Reshaping a minibinder against a GPW/gp25 family protein

The surface this binder covers is a mostly helical patch on a GPW/gp25 family protein from Hyphomicrobiales, where nonpolar side chains lie among polar and charged ones. The binder is a 66-residue miniprotein with three helices. Every structure and binding effect described here is computed rather than measured.

Target sequence: MQIAFPYTFDANRSTALAIGPAHVRQMLEQLLFTMPGERVNRPDFGCGIQRMVFAPQSTEVMATLQALVESEIHRWMGDVISLRKLEVFSEDATLRVLLEYQLPRDNTVRAERFERTV

Starting binder: STLMLFLEAAGAETTEEKVRAIRQLMDGLRQSDIADNPQVQKFLSDLSDELAEAERQLAEERAANN

In silico complex, binder last:
């Protein structure tokens, strides 16, 4: 099994329709947890979302964060997935991200869960 | 990006950094495609109050350093 890490973000968006669920999960993980500026050739890539692990979870703060992350997923992966739902929250120094999406070829709803402990 | 500005405001350490970061975040949110979201508008209102307080604190710090 070959893990095709994010050269698809760097080089070729046209391969998006051939990508399976395992690769989509890898792309989502890279987008969510890469710090902006970490990639030399794509310095605007990455959400760095793990930095929110200690942020207050007020309704307006978390709704704003979720909207910003949804916008980044659409920007970088809108040709790969159709995002249906995103939730971000932290608990006991663990950041959790829950999302639901559809692939263009599959039409079924898929869910992914990511966690990072700081 | 506006998300990066969000993260930078959360991590600001000095009053001067806080004032600058909140201003930049508010500008970014106002120009973003999520600006009309009611929760974003509520967050902008809270940031405006926070900015006013941070600006008063910065002025006091500068006066004390004269």
């Amino acid at each position: 099994m070959q893990i095709a890490f994010p050269y698809t973000f760097d080089a070729n968006r046209s391969t998006a329709l051939a990508i399976g669920p395992a690769h989509v999960r890898q792309m989502l993980e890279q987008l969510l947890f890469t710090m902006p500026g970490e990639r030399v050739n794509r310095p605007d890539f990455g959400c760095g979302i793990q930095r929110m692990v200690f942020a207050p979870q007020s309704t307006e703060v978390m709704a704003t964060l979720q909207a910003l992350v949804e916008s980044e997923i659409h920007r970088w992966m809108g040709d790969v997935i159709s995002l249906r739902k995103l939730e971000v929250f932290s608990e006991d120094a663990t950041l959790r991200v829950l999302l639901e999406y559809q692939l263009p070829r599959d039409n079924t709803v898929r869910a992914e869960r990511f966690e990072r402990t700081v | 990006s506006t998300l990066m500005l969000f993260l930078e405001a959360a991590g600001a350490e000095t009053t001067e950094e806080k004032v600058r970061a909140i201003r930049q975040l508010m500008d970014g949110l106002r120009q973003s495609d999520i600006a009309d979201n009611p929760q974003v508008q509520k967050f902008l209102s809270d940031l405006s109050d926070e900015l006013a307080e941070a600006e008063r604190q910065l002025a006091e710090e500068r006066a004390a350093n004269n």

Initially, the binder's first helix lies against target M52, L68 and their neighbors, while its third helix meets target E60 and T64. Each candidate carries replacements in the template, meaning the best binder so far.

The F6L+D33Y form of the binder is predicted to grip the target less tightly. In helix 1, F6 touches target M52, V61, L65 and L68, whereas leucine reaches only M52 and L65. The loop residue Y33 gains a hydrogen bond to the backbone of target A67, but binder L29 loses target L68. The thinner packing probably outweighs the new bond.

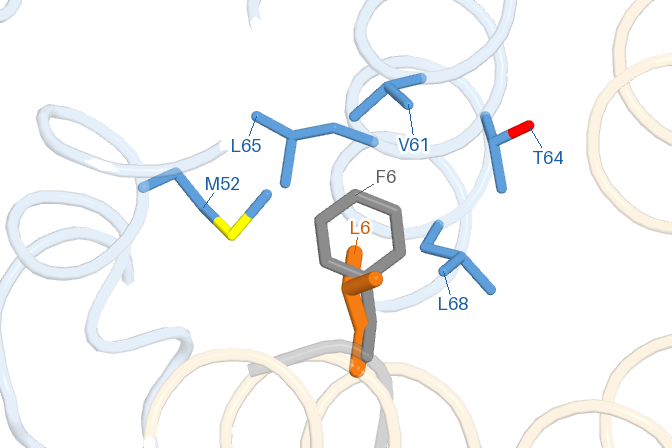
F6L beside target M52, V61, L65 and L68, with the old side chain gray, the new one orange and target residues blue. These views use one predicted model apiece and draw its polar contacts as dashes; the text follows the consensus of the predictions, so the two can differ.

Predicted binding after M4T+G11E+F43H improves. E11, in helix 1, forms a salt bridge with target R51 where glycine had no steady contact. H43, in helix 3, keeps the old ring's packing against target E60, V61 and T64 and adds a hydrogen bond to T64, while T4 largely withdraws from target P36. The new polar pairings plausibly help, though no replacement is tested alone. This candidate becomes the template.

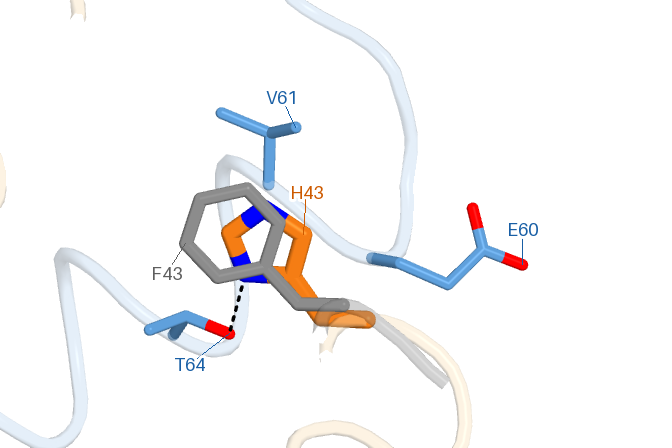
F43H beside target E60, V61 and T64.

Looking at L29I+I34T, the computed verdict is strongly unfavorable. In helix 2, I29 keeps target T64 but loses L68. In the loop, T34 still meets target A67 and L68, though with a smaller, more polar side chain. Poorer cover of L68 may be the cause, and binder K42 also loses a salt bridge to target E60.

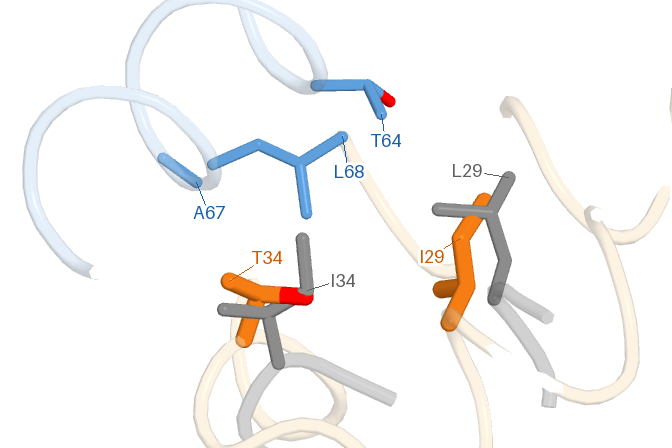
L29I and I34T near target T64, A67 and L68.

The T2V+H43R form is expected to hold the target less tightly. V2 rests against target L68 just as threonine does. R43 retains target V61 and T64 but gives up the E60 contact and the T64 hydrogen bond, and binder D33 loses its bond to target S71. A compact ring may fit position 43 better than a long, flexible chain.

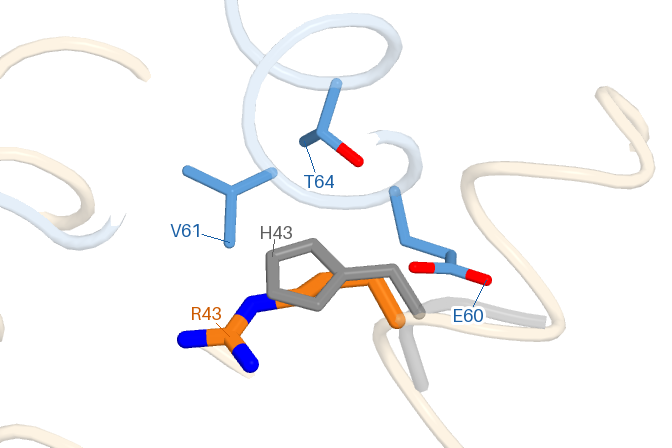
H43R alongside target E60, V61 and T64.

Modelled binding after S1Q+E11G deteriorates sharply. The candidate cannot be placed reliably on the target, so its contacts are unknown. S1 only grazes target E72 in the template, which makes removal of the salt bridge to target R51 the likelier cause. That is not a full explanation, since the starting binder also has glycine at position 11.

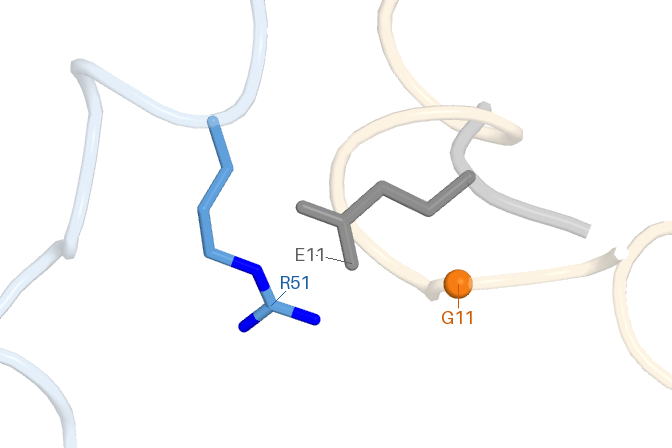
E11G near target R51, with the variant laid onto the template's pose.

For F6I+I34Y, the predicted verdict is strongly unfavorable, and no dependable binding arrangement emerges. In the template, F6 lies against target V61, T64, L65 and L68, and I34 covers target A67 and L68. Shrinking one side chain while enlarging the other could spoil their shared fit around L68.

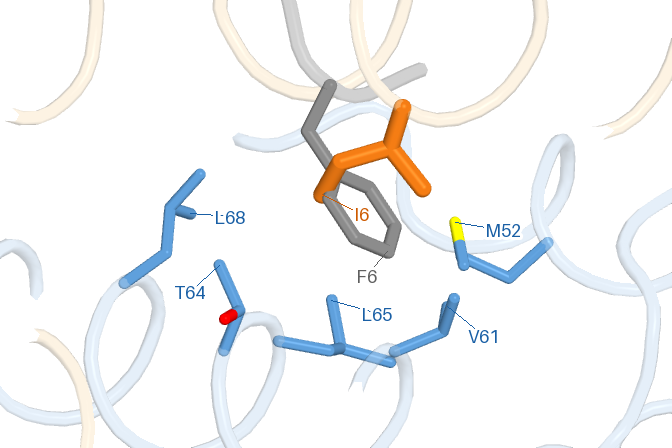
F6I among target M52, V61, T64, L65 and L68.

The T2K+D33H form is predicted to grip far less tightly. K2 scarcely reaches target L68, H33 loses the hydrogen bond that aspartate makes to target S71, and the salt bridge from binder K42 to target E60 disappears. Lysine may be a poor neighbor for leucine, but its share of the loss cannot be separated.

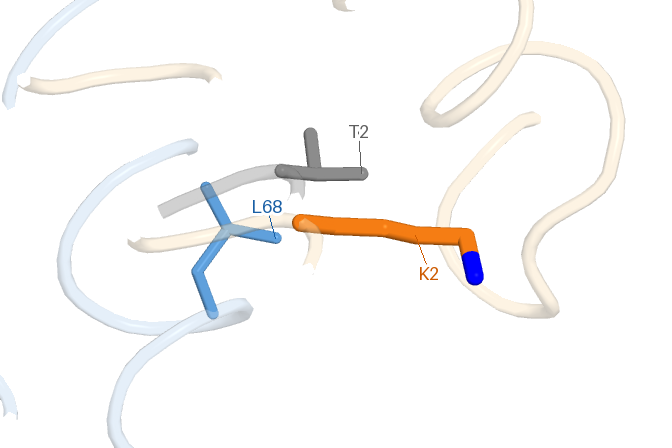
T2K next to target L68.

After S1R+E11Q, computed binding deteriorates. Unlike serine, R1 forms a salt bridge with target E72 and hydrogen bonds to the backbone of target D44 and G46, though it also approaches the positive target R75. Q11 still touches target R51 but has no charge to pair with it. Repulsion and the missing bridge may outweigh the gains at the chain's tip.

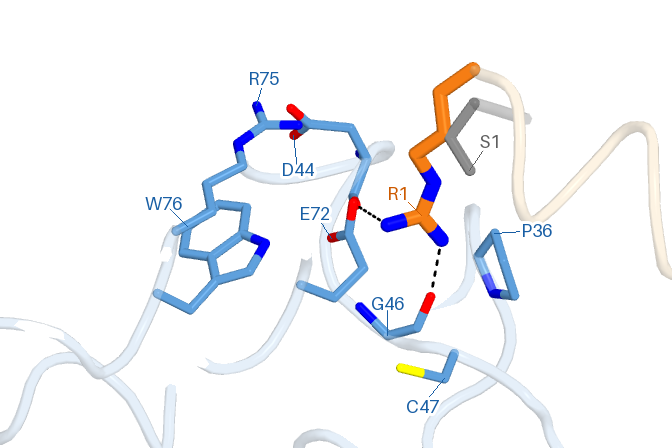
S1R near target D44, G46, E72 and R75.

Looking at F6N+A10Y, the modelled verdict is strongly unfavorable, with no trustworthy placement on the target. Asparagine puts a small polar group where the ring meets nonpolar side chains, and tyrosine adds bulk where A10 just brushes target A55. Either could unseat helix 1.

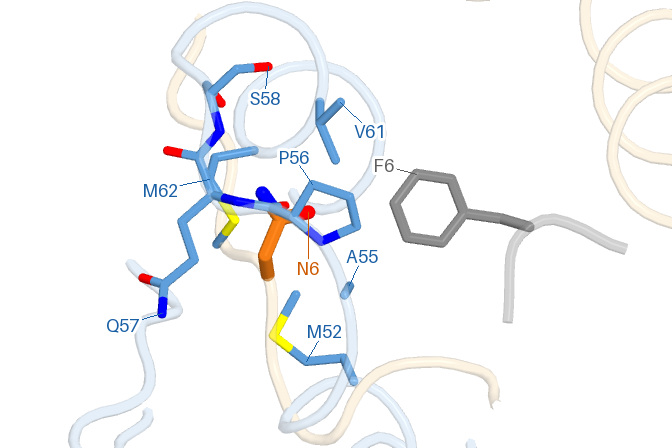
F6N laid onto the template's pose, near target M52, A55 and V61.

The E11Y+L29T form is expected to grip much less tightly. Y11 lies against target R51 and F54 and bonds to the R51 backbone, but the salt bridge is gone. T29 loses leucine's contacts with target T64 and L68. The added aromatic contact apparently cannot repay these losses.

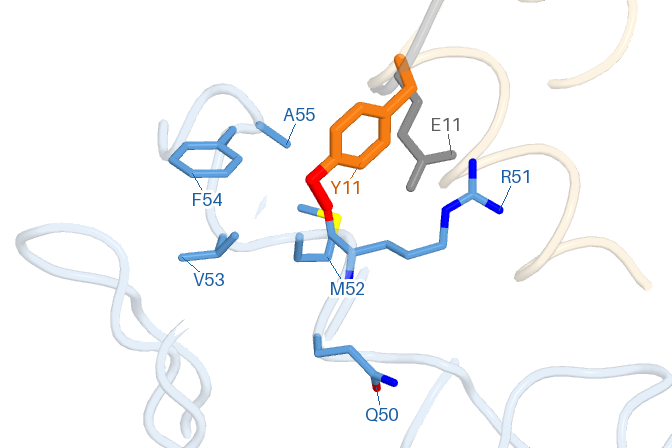
E11Y beside target R51 and F54.

Predicted binding after Q39K+D46S improves. Both positions lie in helix 3. K39 keeps glutamine's contact with target A63 and adds T59, while S46 removes a negative charge close to target E60. Binder F6 now reaches target A55, and binder A10 and E11 reach target F54, although K42 loses its salt bridge. A less negative helix plausibly suits the neighborhood of E60. This candidate becomes the template.

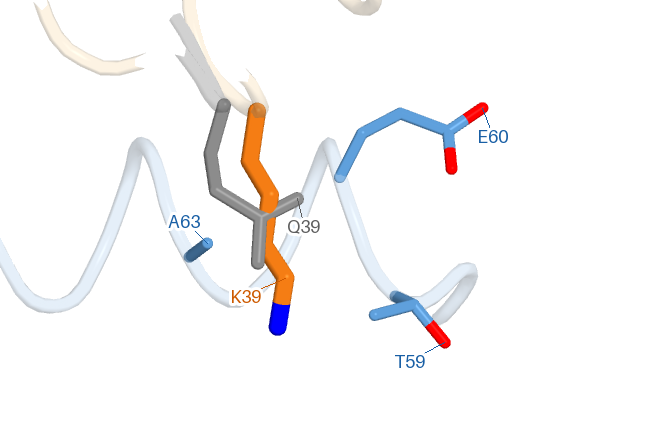
Q39K beside target T59, E60 and A63.

For L3I+K39H, the computed verdict is unfavorable. In helix 1, I3 keeps target C47 and L68 but loses V69, and H39 keeps target A63 but loses T59. Binder F6 trades target A55 for M52, and the contacts with target F54 lapse. Both original side chains seem to offer useful reach.

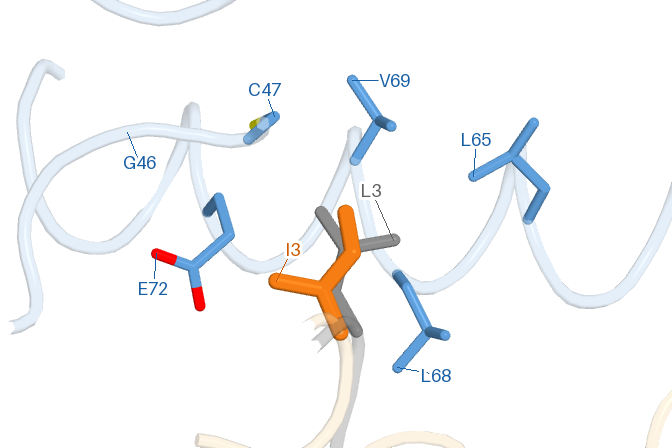
L3I among target C47, L68 and V69.

The F6M+I34Y form is predicted to hold the target far less tightly. Of the ring's partners, M6 retains only target T64, while Y34 adds target S71 to A67 and L68. The whole binder shifts, with its L3 leaving target C47, L68 and V69 for R51 and M52. This suggests that F6, I34 or both help set its position.

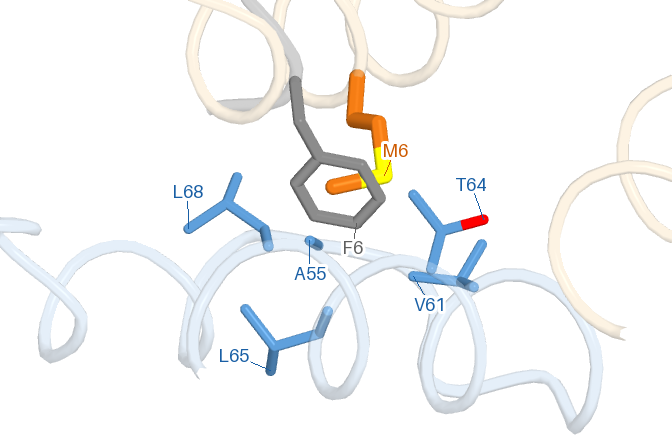
F6M with target A55, V61, T64, L65 and L68.

Modelled binding after T2L+E8Q deteriorates greatly. The local changes in helix 1 hardly explain this: L2 still touches target L68, and Q8 loses only a glancing contact with target R51. Elsewhere, binder E11 loses its salt bridge, and binder F6 and A10 lose target A55 and F54, respectively. Binder K42 regains its bridge to target E60 without rescuing the candidate.

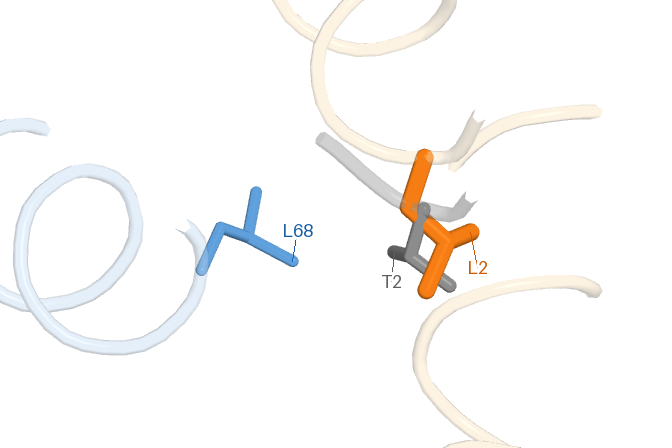
T2L next to target L68.

Looking at L3Y+F6N, the predicted verdict is strongly unfavorable, and the binder's position is left uncertain. In the template, L3 fits against target C47, L68 and V69, where tyrosine may be too large. Asparagine again removes the broad nonpolar surface of F6.

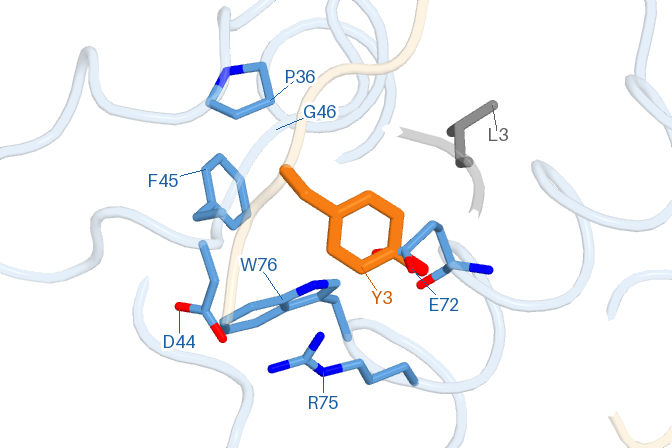
L3Y laid onto the template's pose, near target P36, F45, E72 and W76.

The L7E+K42H form is expected to grip far less tightly, and it yields no reliable complex. In the template, L7 of helix 1 lies against target R51 and M52, and K42 of helix 3 against target E60. Glutamate might seem a natural partner for R51, but burying its charge beside methionine could be costly. Histidine also removes most of the positive charge at position 42.

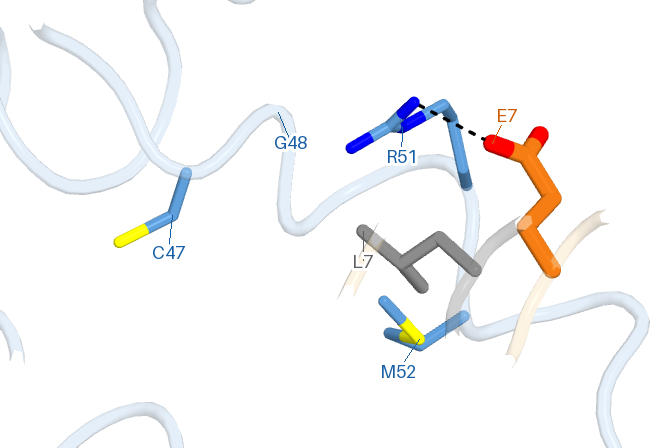
L7E near target C47, G48, R51 and M52.

After E11V+L29E, computed binding deteriorates. V11 cannot form the salt bridge and only skims target R51 and F54, while E29 makes little contact with target T64 and L68. Binder S46 gains a hydrogen bond to target E60, but helix 1 loses packing around target F54 and A55. Each replacement appears to bring the chemistry better suited to the other position.

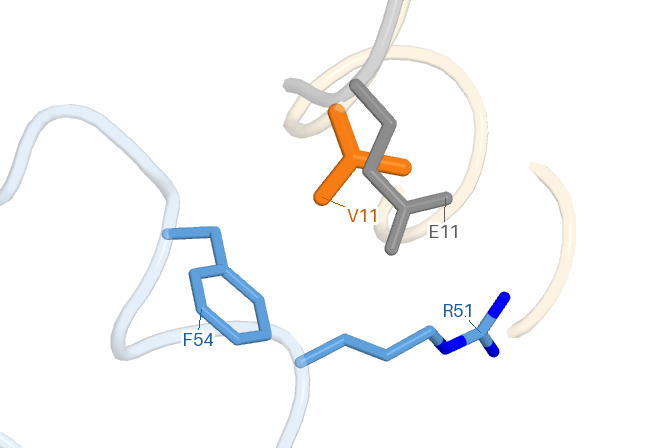
E11V beside target R51 and F54.

For T2I+I34Y, the modelled verdict is strongly unfavorable, with no placement firm enough to read contacts from. Both original residues touch target L68. Every candidate carrying Y34 fares much worse, which suggests crowding at the loop, though each also carries another replacement.

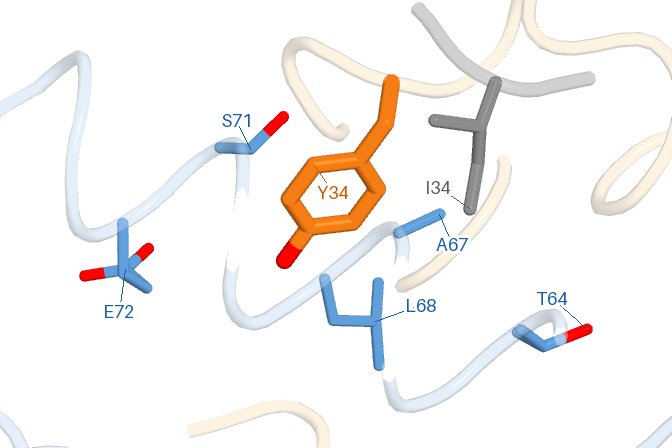
I34Y near target A67, L68 and S71.

The N37K+A54L form is predicted to grip the target more tightly. In the loop, K37 rests against target A67, where asparagine had no lasting contact. Position 54, in helix 3, has no steady target contact before or after. Lysine's long chain may extend the interface, and leucine may act within the binder, but their effects are not separated. Both replacements are kept.

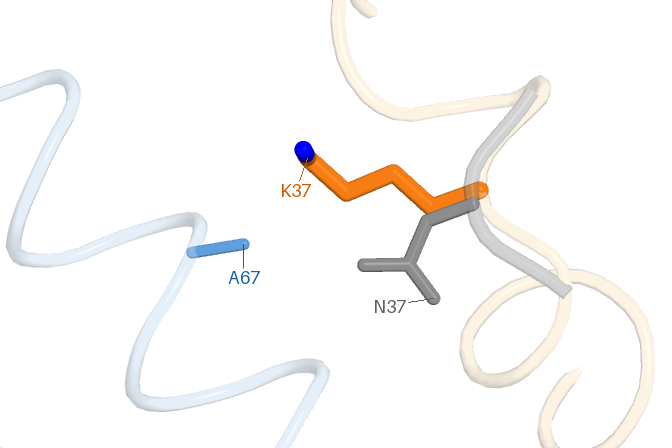
N37K next to target A67.

The best design overall is this last template, M4T+G11E+N37K+Q39K+F43H+D46S+A54L. Its predicted binding is far better than that of the starting binder, and its interface is modelled with confidence.

Final binder: STLTLFLEAAEAETTEEKVRAIRQLMDGLRQSDIADKPKVQKHLSSLSDELAELERQLAEERAANN

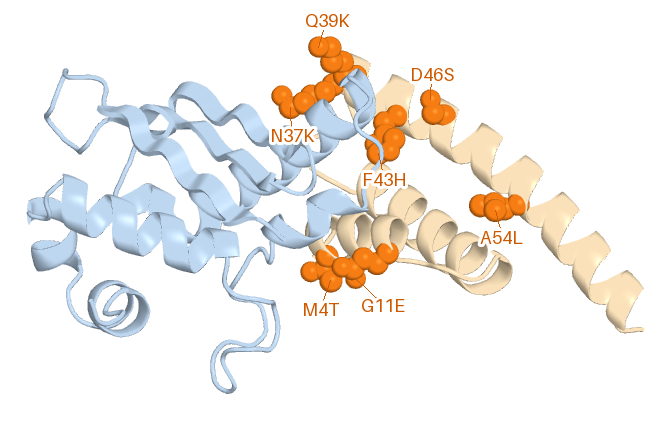
The final complex, with the target pale blue, the binder pale orange and side chains that differ from the start as orange spheres.

The predictions favor a binder that covers the target's nonpolar center with closely fitting side chains. That means phenylalanine at position 6 against target V61, L65 and L68, leucine at 3 against target C47, L68 and V69, and leucine at 7 against target R51 and M52. Binder T2, L29 and I34 complete the cover of target L68, while the small A10 sits against target F54 and A55.

Around that center, the predictions favor glutamate at 11 to pair with target R51, and histidine at 43 to pack against and hydrogen bond with target T64. They also favor lysines at 37 and 39, reaching target A67 and the region around target E60, together with a neutral residue at 46. These preferences are inferred from combined replacements. They argue against shrinking the ring at 6, putting polar groups at 7 or 29, placing bulky aromatics at 3 or 34, removing the charge at 11, or trading central packing for extra contacts at the edge.